User: The target is an OmpA-like domain-containing protein from Photobacterium.

Target sequence: MPSAKILLTELPEMRQTVYFDKDSYELDATNQRDLDAIAVRLRQHPDSFIVVVGHSDDSGNEEENIVLSYERAFSVAIYISSVFGVEEERIQIVAAGFSEKIAKGSSEADKRKNRRVEVLSPKAIVRTLSATPDPKY

Starting binder: GINHYLEPGSVRLPEVEKMEGVLRAILYPPREDKDYRFYNVLVKLKSGEWLNFSIKIKKSFSSPEEDKKLIEEDVKEVLKELNQ

Computed backbone of the complex, before any changes:
Amino acid sequence: MPSAKILLTELPEMRQTVYFDKDSYELDATNQRDLDAIAVRLRQHPDSFIVVVGHSDDSGNEEENIVLSYERAFSVAIYISSVFGVEEERIQIVAAGFSEKIAKGSSEADKRKNRRVEVLSPKAIVRTLSATPDPKY
Amino acid sequence: GINHYLEPGSVRLPEVEKMEGVLRAILYPPREDKDYRFYNVLVKLKSGEWLNFSIKIKKSFSSPEEDKKLIEEDVKEVLKELNQ
């Protein structure tokens, strides 16, 4: 039976966060500059992946906030893919809505901390599932 | 497909999420060539660490409908090994 192989990248997780105004998914120039560093890393390491996790504050209903968090993550993903040429298959989008708040108060300052997108390059584990080894067939 | 989070086929893996130390597990829709389907599973650990499983399944081995269960079983086994 062919064995699966565990491969972990030697690169540590890298993380960058960008923040948004209420009900917005537009990237400003500050956000774009913050994203440039992780995009450079992606070009330097072609086998790396990124995860783009969108978040919202808890204003409004869950379904609308899932959509908004997706739109934020998508704006970031499009910026990275189109401006830096990172392949779309190396970018994974997660819409978390308000399920992963980092600030739990109701102040505007707390809500702003939650209106964010986290961009990270995680460790990678590569697996092959097959009944027989491919090199023999 | 990265842009398929809100589309059919992008699903949580509750059997993986039940494991000790796992906060979230998401299976994305596959990409494929003539012989293989290629999947990504994104796992968030309670430690805050994210893991990306890149899983390749030979088309002769399974149907797309069987793949979710196979992937769940493999991811669970690897996570157990990493905890040792």

All structures and effects here come from computational prediction, not from binding measurements.

What does mutating binder Phe53 to Tyr do?

Advisor: It is expected to reduce affinity. Phe53, on the binder's third strand, rests against target Ile125, while the tyrosine candidate cannot be placed reliably. A hydroxyl may be unwelcome at this nonpolar contact.

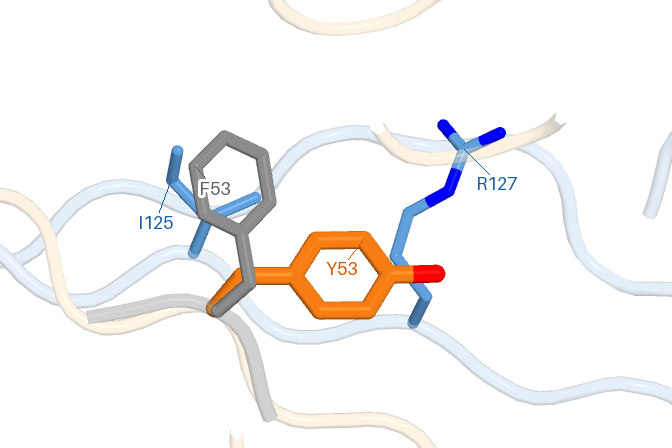
Phe53 to Tyr, with the old side chain gray, the new one orange, and target Ile125 and Arg127 blue. The close-ups each come from a single predicted structure, whose polar contacts are dashed; some don't hold up in repeat predictions, and the text doesn't count them.

User: What about Ile2 to His with Asp74 to Lys?

Advisor: Predicted affinity is lower, and the binding mode is uncertain. Binder Ile2 has no steady partner, but Asp74, on the second helix, forms a salt bridge with target Arg127. Lysine could repel that arginine, though neither mutation is isolated.

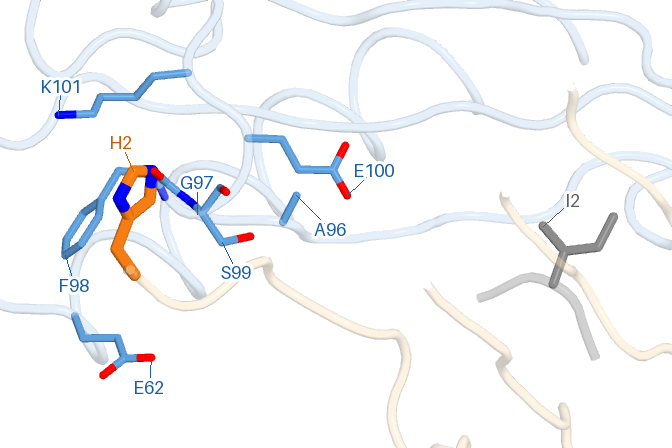
Ile2 to His, overlaid on the earlier pose, near target Ala96 and Glu100.

User: And Trp50 to Phe?

Advisor: Predicted affinity is about the same. On the third strand, tryptophan touches target Val53 and Leu120. Phenylalanine keeps Leu120 and trades Val53 for Arg15 and Pro122, which may compensate for its smaller ring.

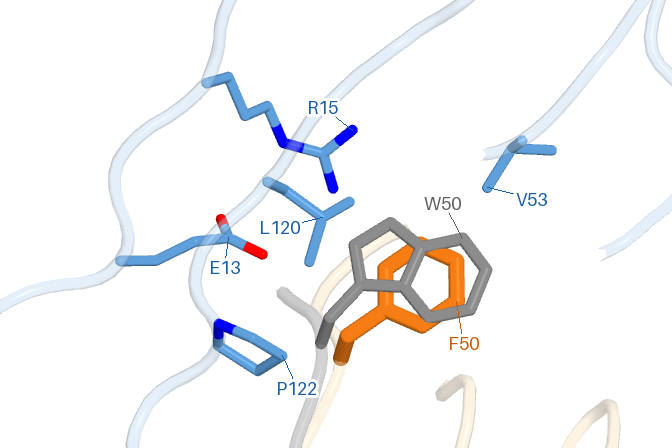
Trp50 to Phe, with target Arg15, Val53, Leu120 and Pro122.

User: How does Glu49 to Leu with Ser54 to Gly fare?

Advisor: The pair is expected to reduce affinity, and no dependable complex emerges. Leucine cannot keep Glu49's salt bridge to target Lys123. Binder Ser54 pairs its backbone with target Ile125 and Arg127 and touches Val126; flexible glycine might loosen this strand.

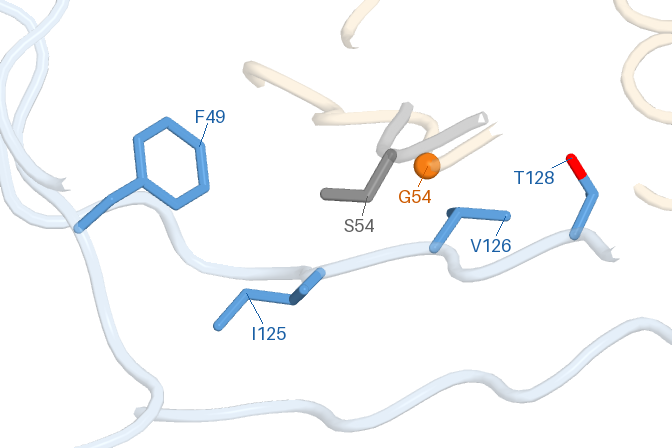
Ser54 to Gly, with target Ile125 and Val126.

User: What happens with Ile55 to Thr?

Advisor: Predicted affinity is lower. Both side chains reach from the third strand to target Arg127 and Leu129, so the contacts alone do not explain it. Smaller, polar threonine may cover them less well.

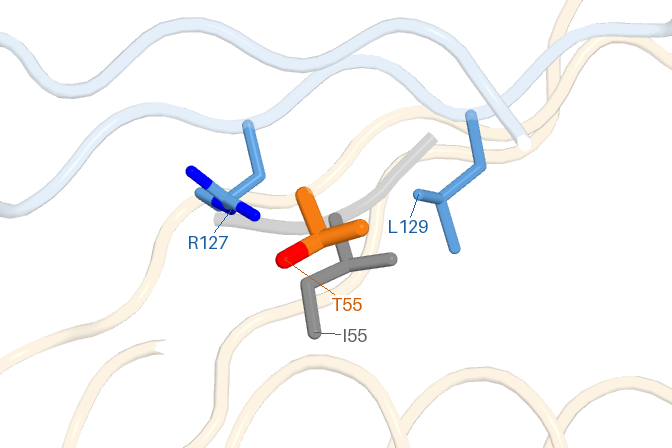
Ile55 to Thr, with target Arg127 and Leu129.

User: Ile57 to Ala together with Leu70 to Tyr?

Advisor: Little change in affinity is expected. Binder position 57 still meets target Leu129, and helix position 70 only grazes it either way. Binder Ser54 loses its contact with target Val126 at no evident net cost.

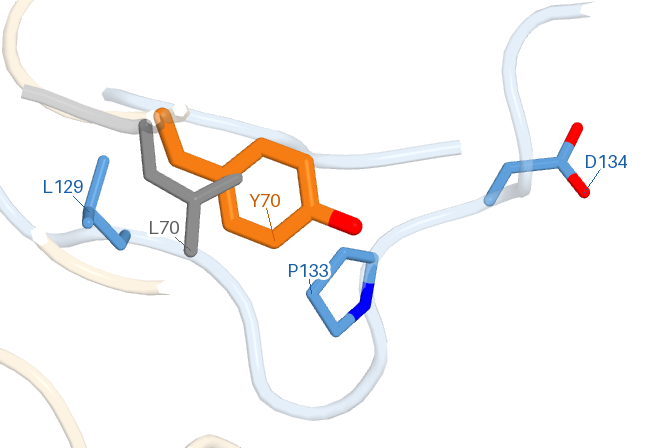
Leu70 to Tyr, old binder overlaid on the new pose, near target Leu129 and Pro133.

User: What about Trp50 to Tyr?

Advisor: Predicted affinity holds roughly steady. Tyrosine keeps the contacts with target Val53 and Leu120, and binder Glu81 gains one with target Ile6. All three aromatic rings seem to serve here.

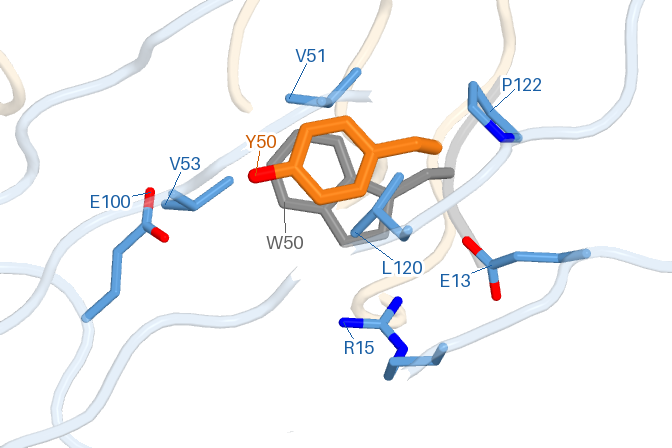
Trp50 to Tyr, with target Val53 and Leu120.

User: And Asp74 to Phe?

Advisor: This is expected to reduce affinity, leaving the binder's placement unclear. Aspartate touches target Leu129 and pairs with Arg127. Both replacements tried remove its negative charge, suggesting that the salt bridge matters.

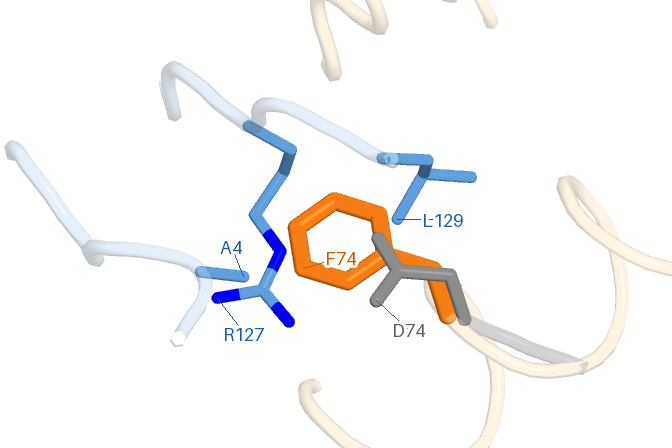
Asp74 to Phe, overlaid on the earlier pose, with target Arg127 and Leu129.

User: What does Lys56 to Arg do?

Advisor: Predicted affinity is much higher, and this candidate replaces the start as the running best. Either residue makes backbone hydrogen bonds to target Arg127 and Leu129 and lies against Thr128, so local contacts do not explain the gain. Elsewhere, a few contacts disappear, while binder Tyr28 hydrogen-bonds to target Gln92, binder Asn52 bonds to target Asp47's backbone, and binder Leu42 meets target Phe49. These may contribute.

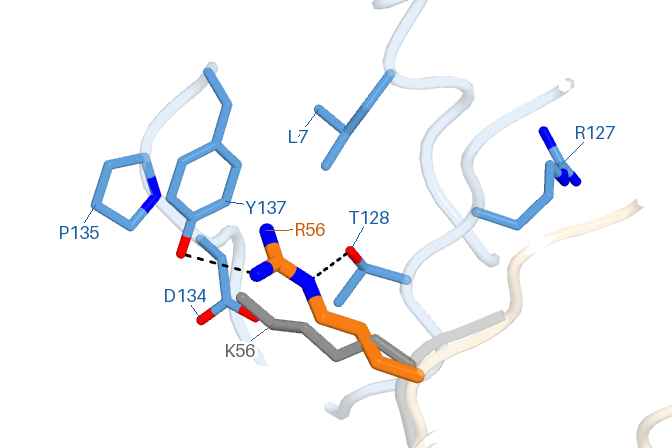
Lys56 to Arg, old binder overlaid on the new pose, with target Arg127 and Thr128.

User: Leu6 to Ile with Leu82 to Glu?

Advisor: Predicted affinity roughly matches the running best. Loop position 6 gains a contact with target Tyr70, while helix position 82 exchanges a faint touch on target Ile125 for a like charge near Glu10. The effects may cancel.

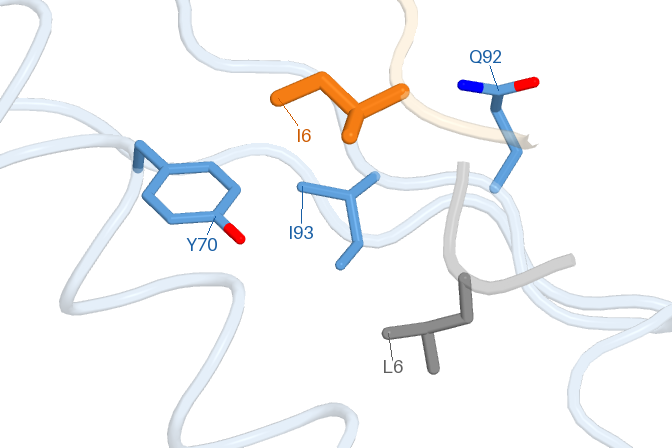
Leu6 to Ile, old binder overlaid on the new pose, with target Tyr70.

User: How about Arg31 to Glu with Phe53 to Ser?

Advisor: They are expected to reduce affinity sharply, with no clear binding arrangement. In the running best, loop residue Arg31 bonds to target Pro46's backbone and touches Glu87 and Arg90. Glutamate might repel target Glu87, and serine removes the ring covering target Ile125. Either could hurt.

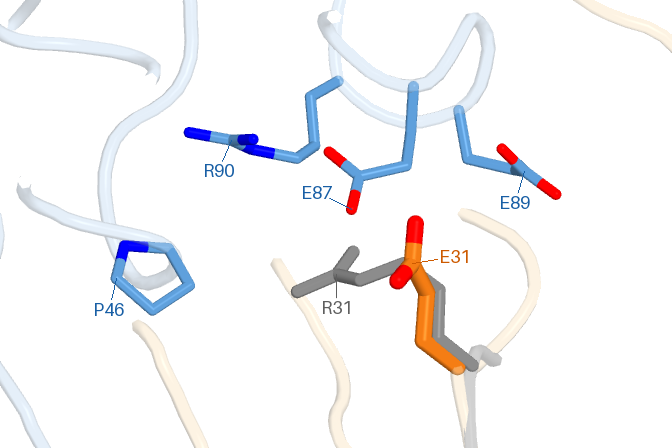
Arg31 to Glu, overlaid on the earlier pose, with target Pro46, Glu87 and Arg90.

User: And His4 to Ile with Asn52 to Ile?

Advisor: They are expected to enhance affinity greatly, and both join Arg56 in the running best. In the binder's opening loop, His4 only brushes target Gln92 and Ile93, whereas Ile4 settles against Gln92 and Val94. Binder Ile52 gives up the hydrogen bond to target Asp47 but keeps its strand pairing and contacts with target Phe49, Pro122 and Ala124, a nonpolar patch that plausibly suits isoleucine. Binder Arg31 also gains a salt bridge to target Glu87. Neither mutation can be credited alone.

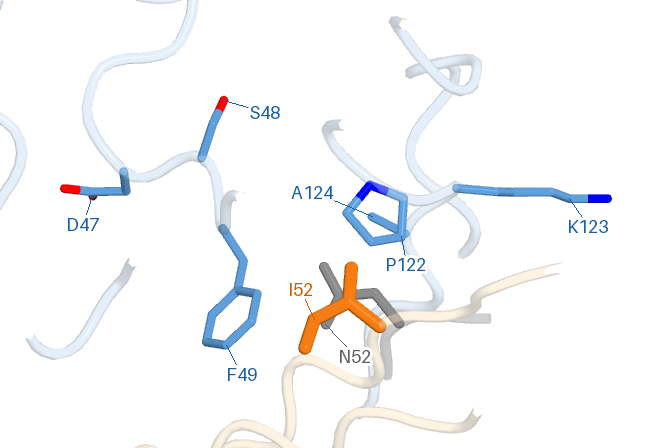
Asn52 to Ile, with target Asp47, Phe49, Pro122 and Ala124.

User: What about Ile4 to His with Ile52 to Trp?

Advisor: Predicted affinity is far lower. Binder His4 leaves target Gln92 and Val94 for Glu62, while binder Trp52 spreads toward target Arg90 and Gln92. The binder shifts, and its Asn3 loses backbone pairing with target Ala95. Tryptophan may be too bulky, though losing Ile4 could also matter.

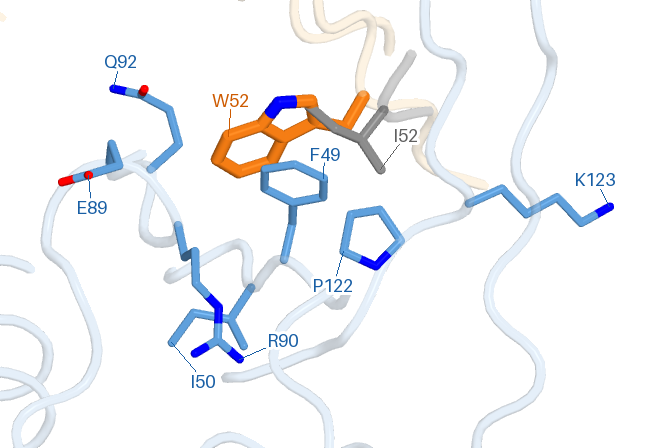
Ile52 to Trp, with target Phe49, Arg90, Gln92 and Pro122.

User: Phe61 to Ile with Val78 to Trp?

Advisor: Affinity is expected to stay similar. Loop position 61 loses target Leu129 but keeps Ser130 and Ala131, and helix position 78 still meets target Ile125 and Arg127. These sites seem to accept different hydrophobic shapes.

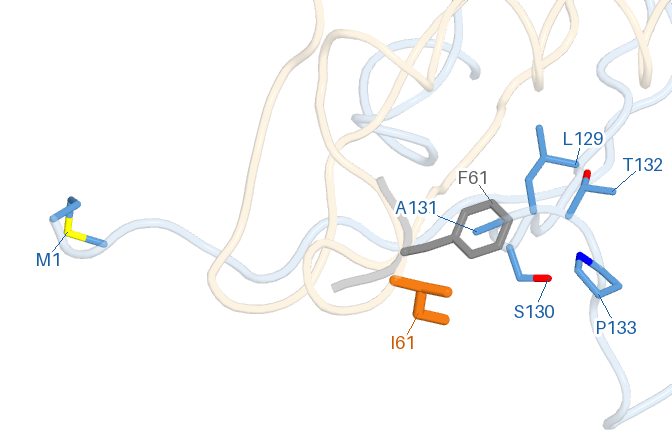
Phe61 to Ile, with target Leu129, Ser130 and Ala131.

User: How does Leu51 to Ile with Ile57 to Trp compare?

Advisor: Predicted affinity is much lower. Binder position 51 moves from target Lys123 to Ile125, and Trp57 reaches target Ser130 as well as Leu129. The binder repositions, losing opening-loop contacts with target Val94, Ala95 and Ala96. Altered branching or added bulk on the strand may be responsible.

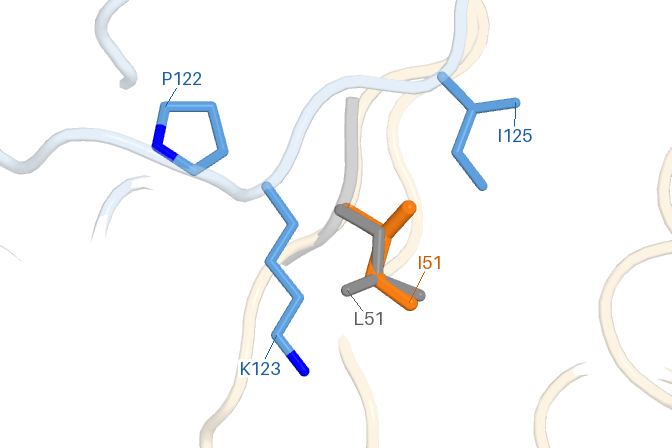
Leu51 to Ile, with target Lys123 and Ile125.

User: What does Arg31 to Ala do?

Advisor: It is expected to reduce affinity substantially. Arginine forms a salt bridge with target Glu87, despite nearby Arg90, whereas alanine finds no steady partner. The binder moves and loses opening-loop contacts, suggesting that this arginine helps fix its orientation.

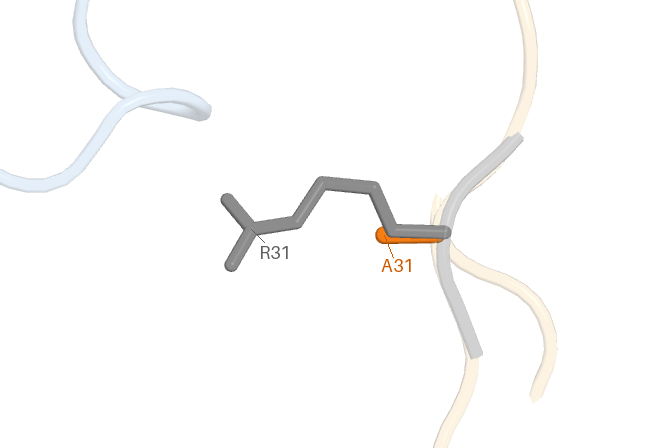
Arg31 to Ala, with the old binder overlaid on the new pose.

User: Leu51 to Glu with Ile52 to Arg?

Advisor: Predicted affinity is far lower, and the binder shifts. Its position 51 loses target Lys123 and only skims Ile125. Position 52 loses target Pro122 and backbone pairing with Lys123. Charged side chains may suit this stretch poorly.

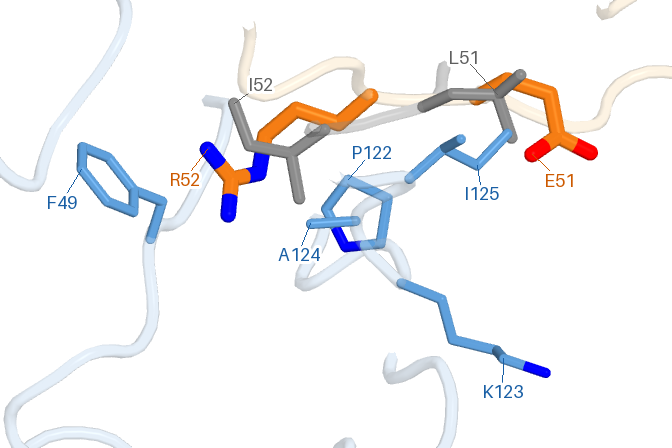
Ile52 to Arg and Leu51 to Glu, with target Phe49, Lys123 and Ile125.

User: What about Tyr28 to Glu with Asn40 to Arg?

Advisor: A large reduction in affinity is expected. On the first strand, Tyr28 touches target Phe49 and hydrogen-bonds to Gln92; glutamate merely touches Gln92. On the second, Arg40 keeps target Phe49 and adds a bond to Glu89's backbone, but opening-loop contacts are lost. Removing the ring may contribute.

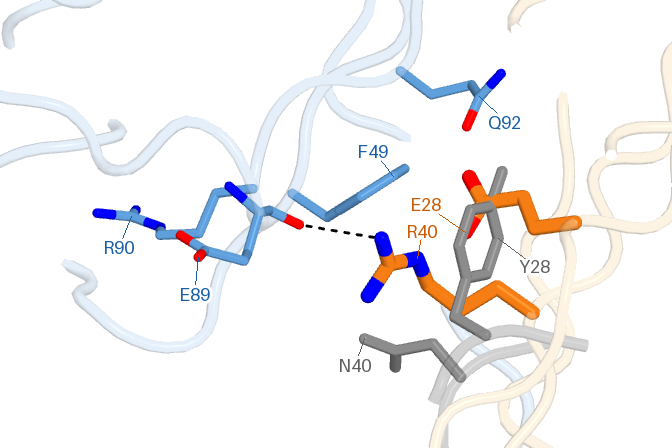
Asn40 to Arg and Tyr28 to Glu, with target Phe49, Glu89 and Gln92.

User: And Leu42 to Lys with Arg56 to Glu?

Advisor: Predicted affinity is much lower, and the complex is too uncertain to interpret. Lysine puts a charge where second-strand Leu42 meets target Phe49, Val51 and Gln92. Glutamate replaces an arginine that hydrogen-bonds to target Thr128 in the running best. Either could be costly.

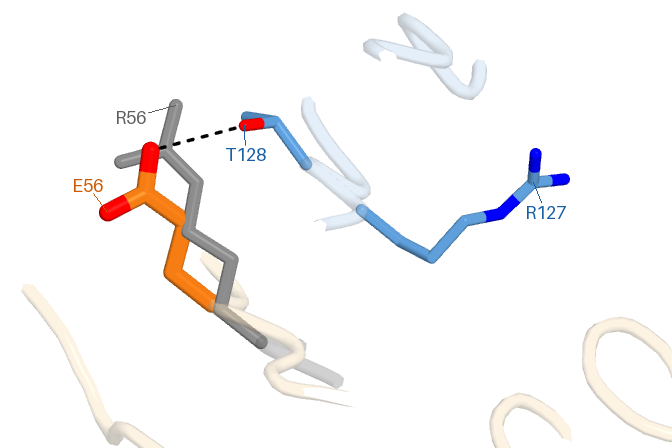
Arg56 to Glu, with target Arg127 and Thr128.

User: Which candidate ranks highest, and what does this target want?

Advisor: The best carries His4 to Ile, Asn52 to Ile and Lys56 to Arg, with predicted affinity far above the start and a confidently modelled interface.

Its sequence: GINIYLEPGSVRLPEVEKMEGVLRAILYPPREDKDYRFYNVLVKLKSGEWLIFSIRIKKSFSSPEEDKKLIEEDVKEVLKELNQ

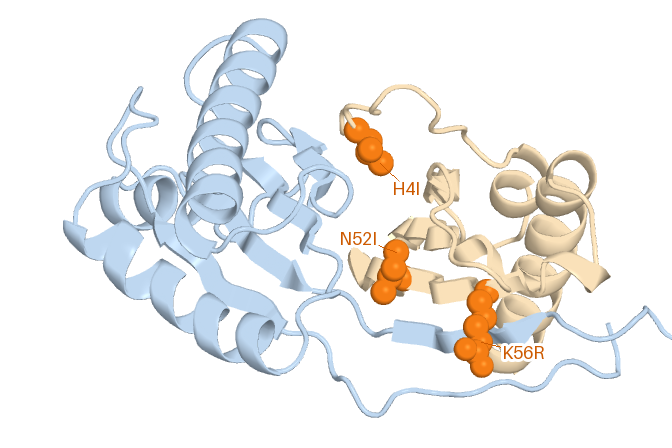
The final complex, target pale blue and binder pale orange, with mutated side chains as orange spheres.

The predictions favor a binder strand whose backbone pairs along target Lys123 to Leu129. On that strand, they favor an aromatic ring at 50, Phe53, Ile55 and Arg56, plus Ile52 in combination with Ile4 in the opening loop. Binder Tyr28 and Leu42 cover target Phe49 and Gln92. Two salt bridges appear worth keeping: binder Arg31 to target Glu87, and binder Asp74 to target Arg127.

They disfavor removing those charges or adding polarity at binder positions 53 and 55. Paired mutations also caution, less specifically, against charges at 28, 42, 51 and 52, tryptophan at 52 or 57, and glycine at 54.